# Substitutions in a minibinder against BilA

The target is the ubiquitin-like domain of BilA, a bacterial ISG15-like protein from Collimonas sp. Its site is largely helical, with small nonpolar side chains bordered by charged ones.

Target sequence: IRATVHYLDKTETRDFAPGARIRAVKAHAVDVFHIPPKDAGEHVLQLCNSLERPASDTPLHTLADHNTCAVCFDLVPEKRIEG

Starting 82-residue binder: NNNGPYDNLEAIDDDALFAMFDRVFAKYGKEEGMKVVKRELRRIAGGSERKMNFMIVLFYEWLEERGYKISSKEAADFMLSQ

Structure prediction before any mutation:
């Protein structure tokens, strides 16, 4: 499964096993985008063009497009920017 | 950056780590369990800071999934050597 993660103006794509979970995708994204581990919990993966935030233990094959074997995420702050 | 033992993040099995986190907290509780987890992750990391940080992120994900709350101070102490 090809997972793409958008963070700010950055994009990273990585292949994952079909049974890999969202938590693994997030951990890899945090590493690649150089987010300090202490700040990782303030972020969540959200499906692109969606407000859906699948649970961290969700296998990627349940989310991926069956035709492309791909899934797209935005790495966003868990709460929106507001006071 | 990707040379040597510190570029094997793909070998890290999050299911195995979560199982270890479960066992440690069940045996020691949160306060002692955090200390034990830190020691075990250091052993698994084998001196790789990148690998250690990756597993710390997974530990924080596990804490959230199990409903454990940790303060910013506890999280900072976990990251720092005492």
């Amino acid at each position: 499964i090809r997972a793409t993660v958008h963070y700010l103006d950055k994009t990273e794509t990585r292949d994952f096993a079909p049974g890999a979970r969202i938590r693994a995708v997030k951990a890899h994204a945090v590493d690649v985008f150089h987010i300090p581990p202490k700040d990782a919990g303030e972020h969540v993966l959200q499906l692109c063009n969606s407000l859906e935030r699948p649970a961290s233990d969700t296998p990627l094959h349940t989310l991926a497009d069956h035709n492309t074997c791909a899934v797209c995420f935005d790495l966003v702050p868990e709460k929106r920017i507001e006071g | 950056n990707n040379n040597g033992p510190y570029d094997n993040l793909e070998a890290i099995d999050d299911d195995a780590l979560f199982a270890m986190f479960d066992r440690v907290f069940a045996k020691y509780g949160k306060e002692e369990g955090m200390k034990v987890v830190k020691r075990e992750l250091r052993r698994i990391a084998g001196g790789s800071e990148r690998k250690m940080n990756f597993m710390i992120v997974l530990f924080y994900e596990w804490l959230e999934e199990r409903g454990y709350k940790i303060s910013s101070k506890e999280a900072a102490d976990f990251m720092l050597s005492q």

The binder initially lays helix 3 across target Ala27, Val30, Pro37 and Ala40, while aspartates on helix 1 meet target Arg21 and Arg23. All structures and binding outcomes here are computed predictions, not measurements. Each variant is made from the incumbent, the best binder so far.

## 1. Tyr6His/Glu10Asp/Glu31Lys

Binder Glu10, in a loop, forms a salt bridge with target Arg14; Tyr6 and Glu31 have no lasting target contact. Modeled together, the substitutions appear to enhance binding slightly, and the variant becomes the incumbent. The shorter Asp10 keeps the bridge and the others gain no partner, so the contacts do not explain the improvement.

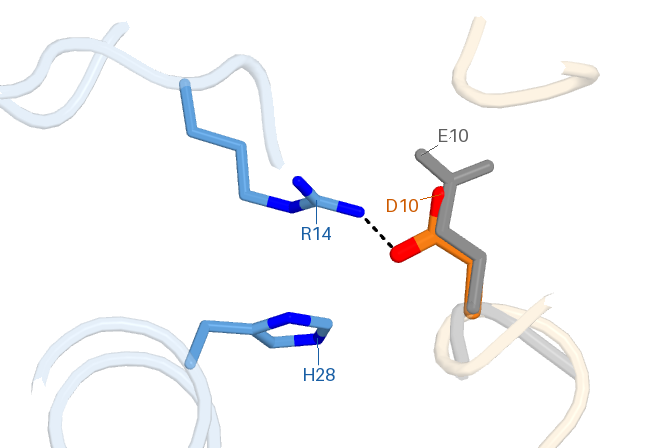
Glu10Asp beside target Arg14 and His28, with the old side chain gray, the new one orange and target residues blue. Here and below, any dashes link polar atoms that lie close in one sampled model; the text counts only contacts that most of the models share.

## 2. Pro5Ala/Ile56Thr/Tyr60Trp/Glu64Lys

On helix 3, Ile56 grazes target Pro37, Tyr60 grazes Pro37 and Lys38, and Glu64 sits near the like-charged target Glu78; binder Pro5 is off the interface. With these substitutions present, the binder's hold is predicted to tighten slightly, and all are kept.

Trp60 hydrogen-bonds to the target backbone at Pro37, which Thr56 still only brushes. Lys64 bridges to target Glu78 and bonds to the Gly41 backbone, though it approaches the positive Lys26. Turning repulsion into attraction plausibly helps, but no substitution is tested alone.

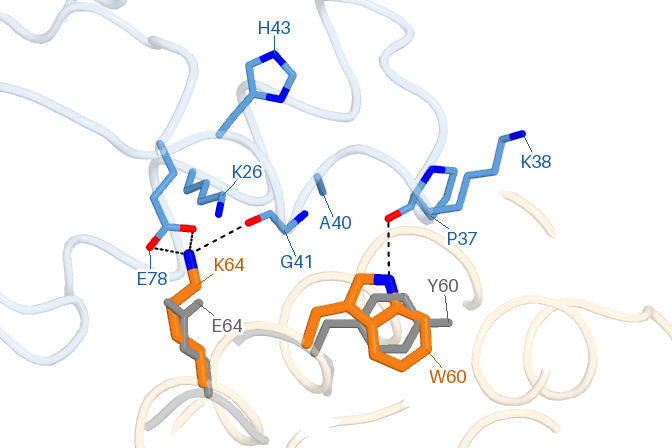
Glu64Lys and Tyr60Trp with target Lys26, Pro37, Gly41 and Glu78.

## 3. Trp60Tyr/Trp62Phe/Lys64Arg

Binder Trp60 and Lys64 bond to the target backbone, and Lys64 pairs with target Glu78; Trp62 has no steady partner. The variant shows essentially unchanged predicted binding, so the incumbent stays. Arg64 reproduces the lysine's interactions and Tyr60 rests against target Pro37, suggesting that these conservative exchanges preserve what matters.

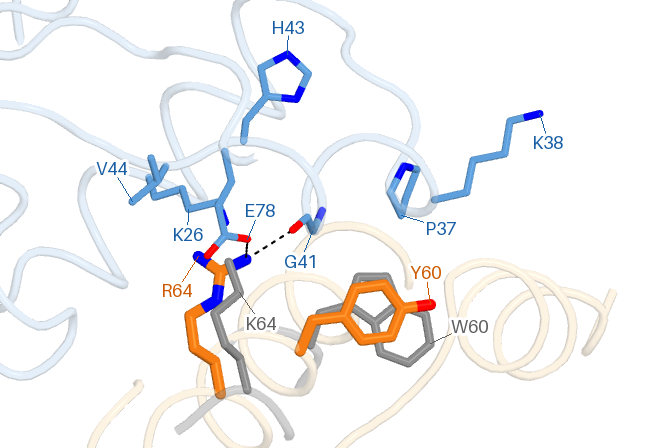
Lys64Arg and Trp60Tyr with target Pro37, Gly41 and Glu78.

## 4. Asp15Tyr/Val57Leu

Asp15 on helix 1 pairs with target Arg21 and Arg23, while Val57 on helix 3 nestles among target Ala27, Val30, Pro37 and Ala40. Introduce both substitutions and you get a steep decline in predicted binding. The binder can no longer be placed reliably. Lost charge pairing, crowding by the larger leucine, or both could be responsible.

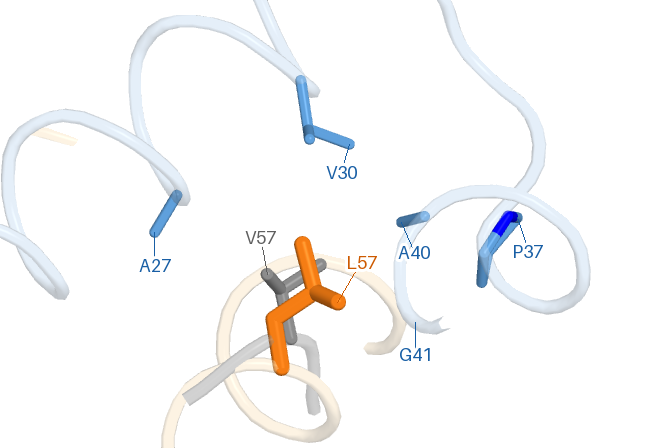
Val57Leu among target Ala27, Val30, Pro37 and Ala40.

## 5. Met55Phe

Met55 lies on helix 3 but does not engage the target. Predicted binding, given Met55Phe, stays about level, and the incumbent stands. Phenylalanine finds no partner either, and some added packing elsewhere brings no evident benefit.

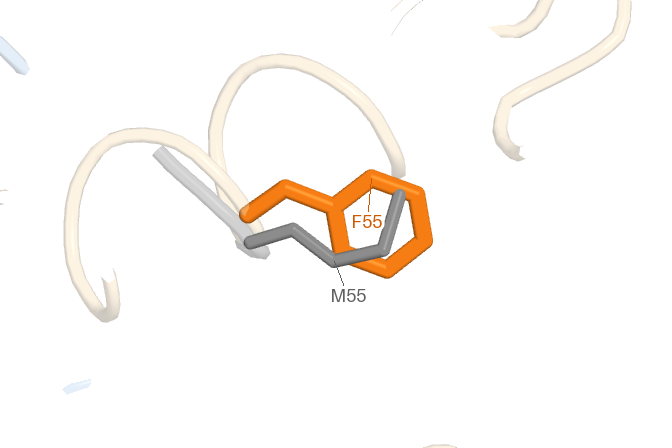
Met55Phe, with no target residue near enough to draw.

## 6. Arg50Asn/Phe54Ile

On helix 3, Arg50 forms a salt bridge with target Asp31, and Phe54 lies against target Ala27 and His28. The modeled pair appears to impair binding and is dropped. Both new residues still touch the target, but neutral Asn50 cannot form the bridge, and binder Asp10 loses its own to target Arg14. Those losses, or removal of the broad aromatic ring, may explain the result.

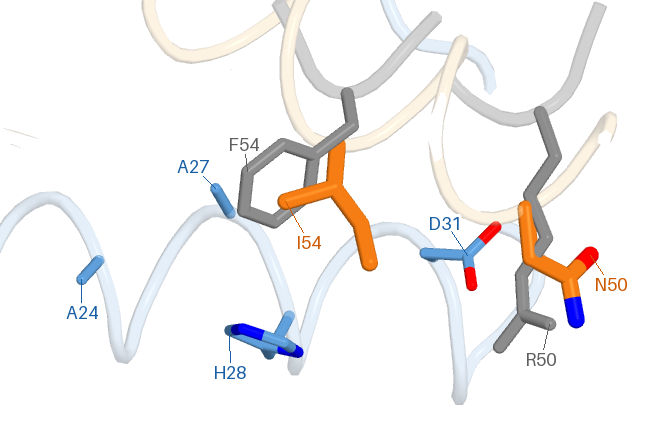
Phe54Ile and Arg50Asn with target Ala27, His28 and Asp31.

## 7. Asn3Trp

Asn3, in the binder's N-terminal loop, makes no persistent target contact. With tryptophan there, the binder's grip is expected to hold about steady, leaving the incumbent in place. The indole also finds no partner, which probably explains why its bulk adds nothing.

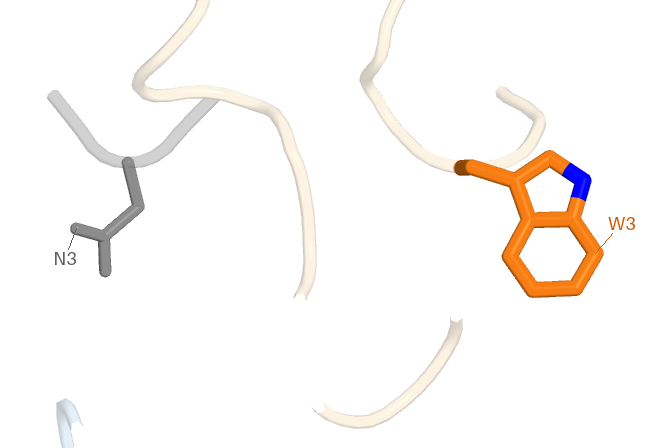
Asn3Trp, with the old binder overlaid on the new pose and no target residue within drawing range.

## 8. His6Tyr/Asp10Glu/Trp60Tyr/Lys64Glu

These substitutions restore starting residues. Binder Asp10 engages target Arg14 and His28, Trp60 the Pro37 backbone, and Lys64 both Gly41 and Glu78; His6 has no partner. The variant shows poorer predicted binding and is discarded.

Glu10 keeps the Arg14 bridge and Tyr60 packs against Pro37, but Glu64 again faces the target's negative Glu78. Since Tyr60 is tolerated alongside Arg64 in variant 3, the charge reversal is the likeliest cause.

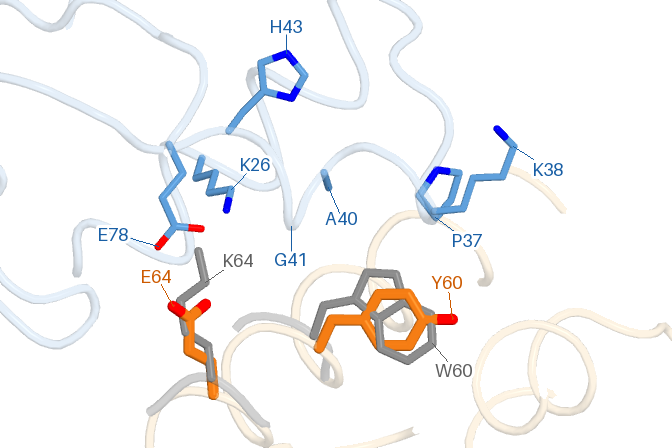
Lys64Glu and Trp60Tyr with target Pro37, Gly41 and Glu78.

## 9. Asp15Trp/Val57Ile/Trp60Asp

Binder Asp15 pairs with target Arg21 and Arg23, Val57 covers the nonpolar patch, and Trp60 bonds to the Pro37 backbone. Make these substitutions and the prediction is a large decline in binding, so none is kept.

Trp15 leans on Arg21 without the salt bridges, Ile57 loses Pro37, and Asp60 scarcely reaches target Gly41. Binder Lys64 and Glu65 lose their bridges too. Variant 4 also alters positions 15 and 57, which casts suspicion on both without separating them.

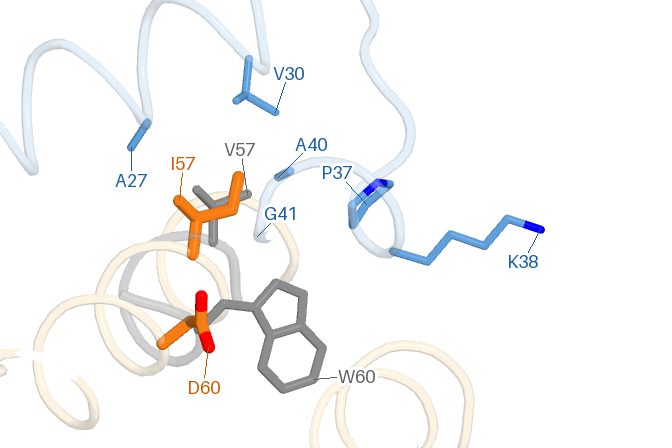
Val57Ile and Trp60Asp with target Ala27, Val30, Pro37, Ala40 and Gly41.

## 10. Asp14Glu/Ala16Glu

On helix 1, Asp14 packs and pairs with target Arg23, while Ala16 is off the interface. Computed binding, given these substitutions, drops, and the incumbent remains. Glu14 touches target Ala24 instead, and binder Asp15 and Leu58 also lose Arg23. The charge at 14 is conserved, so reach may be the issue, although Glu16, still without a partner, could act indirectly.

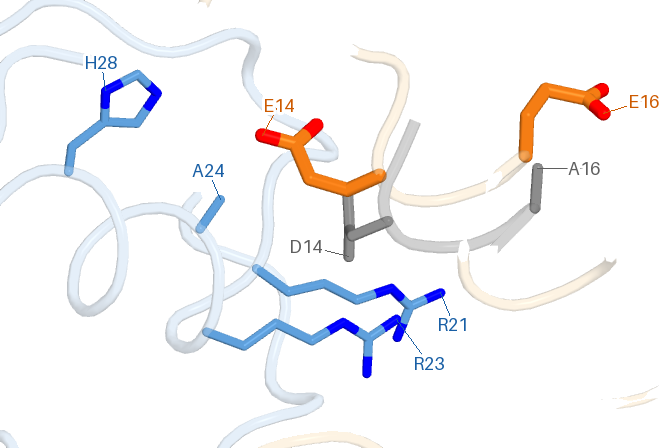
Asp14Glu and Ala16Glu with target Arg21, Arg23 and Ala24.

## 11. Asp10Glu

Binder Asp10 bridges to target Arg14 and hydrogen-bonds to His28. What is modeled here is Asp10Glu alone, and it appears to leave binding about the same, so aspartate stays. Glu10 only skims Arg14, while helix 3 gains packing on target Gly41 and Ser56. The loop's bridge seems either minor or easily compensated.

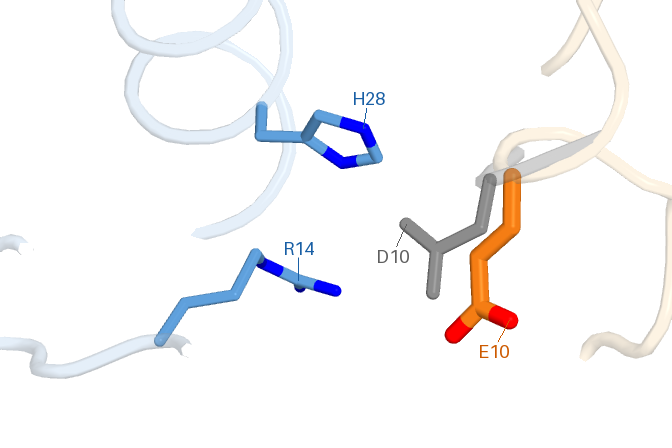
Asp10Glu beside target Arg14 and His28.

## 12. Asn53Val/Leu58Glu/Lys64Pro/Glu65Trp

Along helix 3, Asn53 touches target Pro37, Leu58 covers Arg23 and Ala27, Lys64 pairs with Glu78, and Glu65 engages Arg23 and Ser56. With all four replaced, the binder's hold is predicted to loosen drastically, and the variant is dropped. No dependable arrangement emerges, so new contacts are unknown. Proline in a helix, a carboxylate in a packed position and lost salt bridges are all plausible causes.

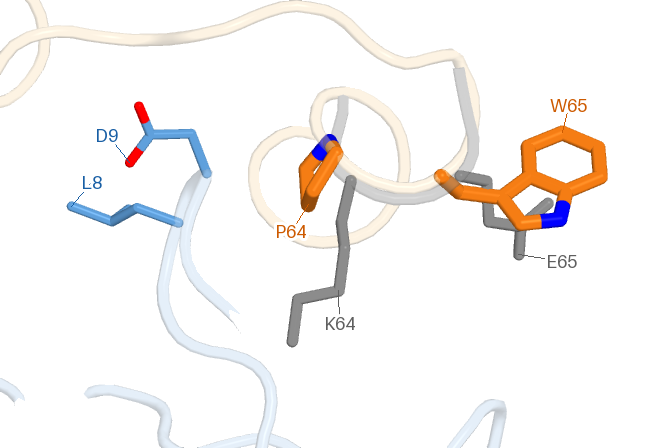
Lys64Pro and Glu65Trp with target Leu8 and Asp9, the old binder overlaid on the new pose.

## 13. Leu58Tyr

Binder Leu58 lies against target Arg23 and Ala27. The Leu58Tyr variant shows roughly unchanged predicted binding, and leucine stays. Tyrosine keeps both partners and adds target Ala24, while contacts elsewhere come and go. There seems to be room for a ring that preserves the packing.

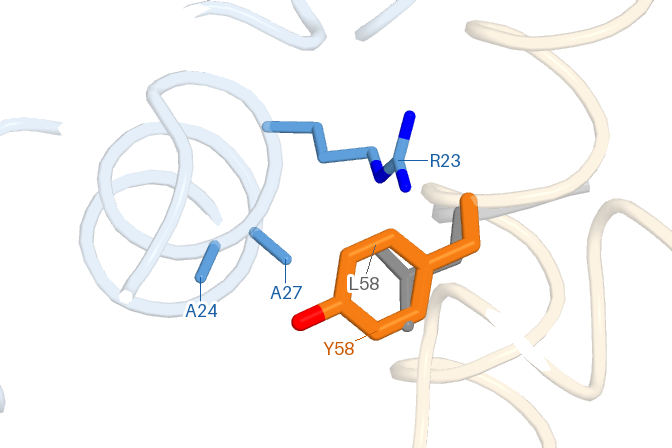
Leu58Tyr with target Arg23, Ala24 and Ala27.

## 14. Lys30Glu/Ile70Val

Neither Lys30 on helix 2 nor Ile70 in a binder loop steadily touches the target. Introduce Lys30Glu/Ile70Val and you get an improvement in predicted binding, and a new incumbent.

The new residues also stay off the interface. However, binder Ser72 now bonds to the target's Lys38 backbone and Ala76 packs against Pro37. Trp60 settles on target Gly41, and both it and Lys64 give up their backbone bonds. An indirect adjustment of helix 4 may be responsible, through either substitution.

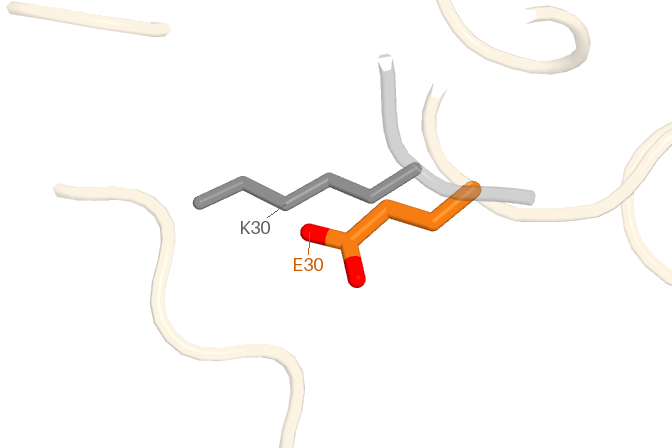
Lys30Glu, with no target residue close enough to show.

## 15. Lys51Ala

Lys51, on helix 3, has no stable target contact. Predicted binding, given Lys51Ala, rises, and the variant becomes the incumbent. Alanine gains no partner, so the contacts offer no explanation. It might favor the helix or ease repulsion from neighboring binder Arg50, but that is conjecture.

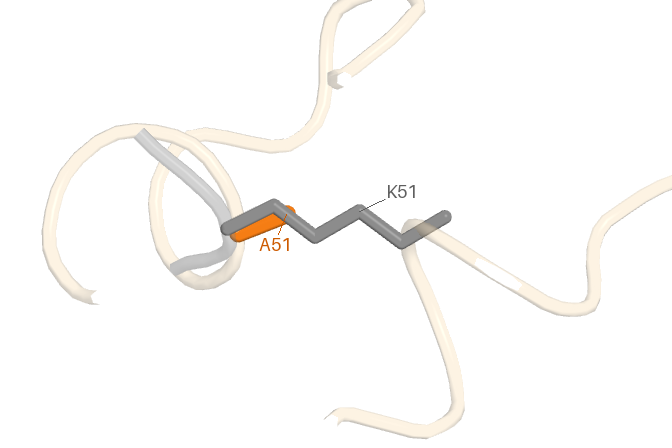
Lys51Ala, with no target residue in drawing range.

## 16. Leu58Asp

Binder Leu58 offers a nonpolar surface to target Arg23 and Ala27. Modeled in its place, aspartate appears to impair binding severely and is not kept. Asp58 makes only glancing contact, and binder Asp15 loses its bridges to target Arg21 and Arg23. Since tyrosine is tolerated, this position probably needs bulk and nonpolar surface, which a short acid cannot supply even beside an arginine.

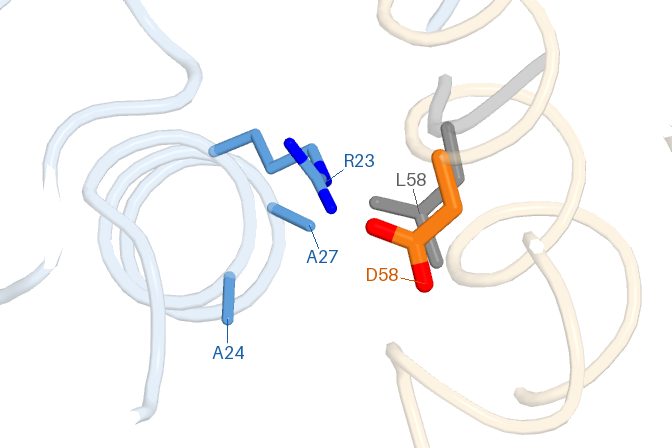
Leu58Asp with target Arg23, Ala24 and Ala27.

## 17. His6Tyr/Asp10Glu/Ala51Lys/Lys64Arg

Binder Asp10 and Lys64 pair with target Arg14 and Glu78 respectively; His6 and Ala51 have no partners. With these substitutions present, the binder's grip is predicted to hold about level, and the incumbent stays. Glu10 and Arg64 preserve the bridges, although Arg64 nears target Lys26. Lys51 returns without net cost, so alanine's benefit may depend on context or be offset here.

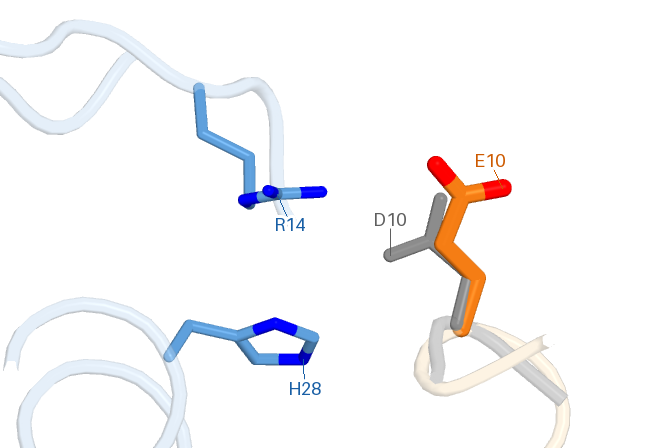
Asp10Glu with target Arg14 and His28.

## What BilA wants from a binder

The best design is variant 15, predicted to bind far better than the start. It carries Pro5Ala/Tyr6His/Glu10Asp/Lys30Glu/Glu31Lys/Lys51Ala/Ile56Thr/Tyr60Trp/Glu64Lys/Ile70Val.

Final sequence: NNNGAHDNLDAIDDDALFAMFDRVFAKYGEKEGMKVVKRELRRIAGGSERAMNFMTVLFWEWLKERGYKVSSKEAADFMLSQ

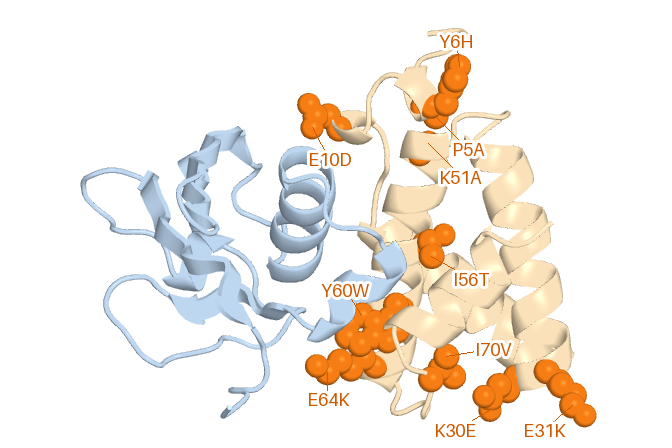
The final complex, with the target pale blue, the binder pale orange and side chains that differ from the start as orange spheres.

The predictions favor a nonpolar helix face, with binder Phe54, Val57 and Leu58 covering the target around Ala27. The evidence is cleanest at 58, which accepts leucine or tyrosine but not aspartate. An aromatic residue seems to suit position 60, near target Pro37 and Gly41, and helix 4 extends the interface over Pro37 and Lys38.

Around that core they favor complementary charges: binder Asp14, Asp15 and Glu65 at target Arg21 and Arg23, Arg50 at Asp31, and lysine or arginine at 64 facing Glu78. These preferences are inferred from combined substitutions, and binder Glu61, which pairs with target Lys26, is never varied. Either acid serves at position 10.

The predictions argue against an acid at 58 and, less directly, an acid at 64, aromatics at 15, a longer acid at 14, larger residues at 57 and proline in helix 3. They also favor exploring beyond the interface, since the clearest gains come from positions with no steady target contact.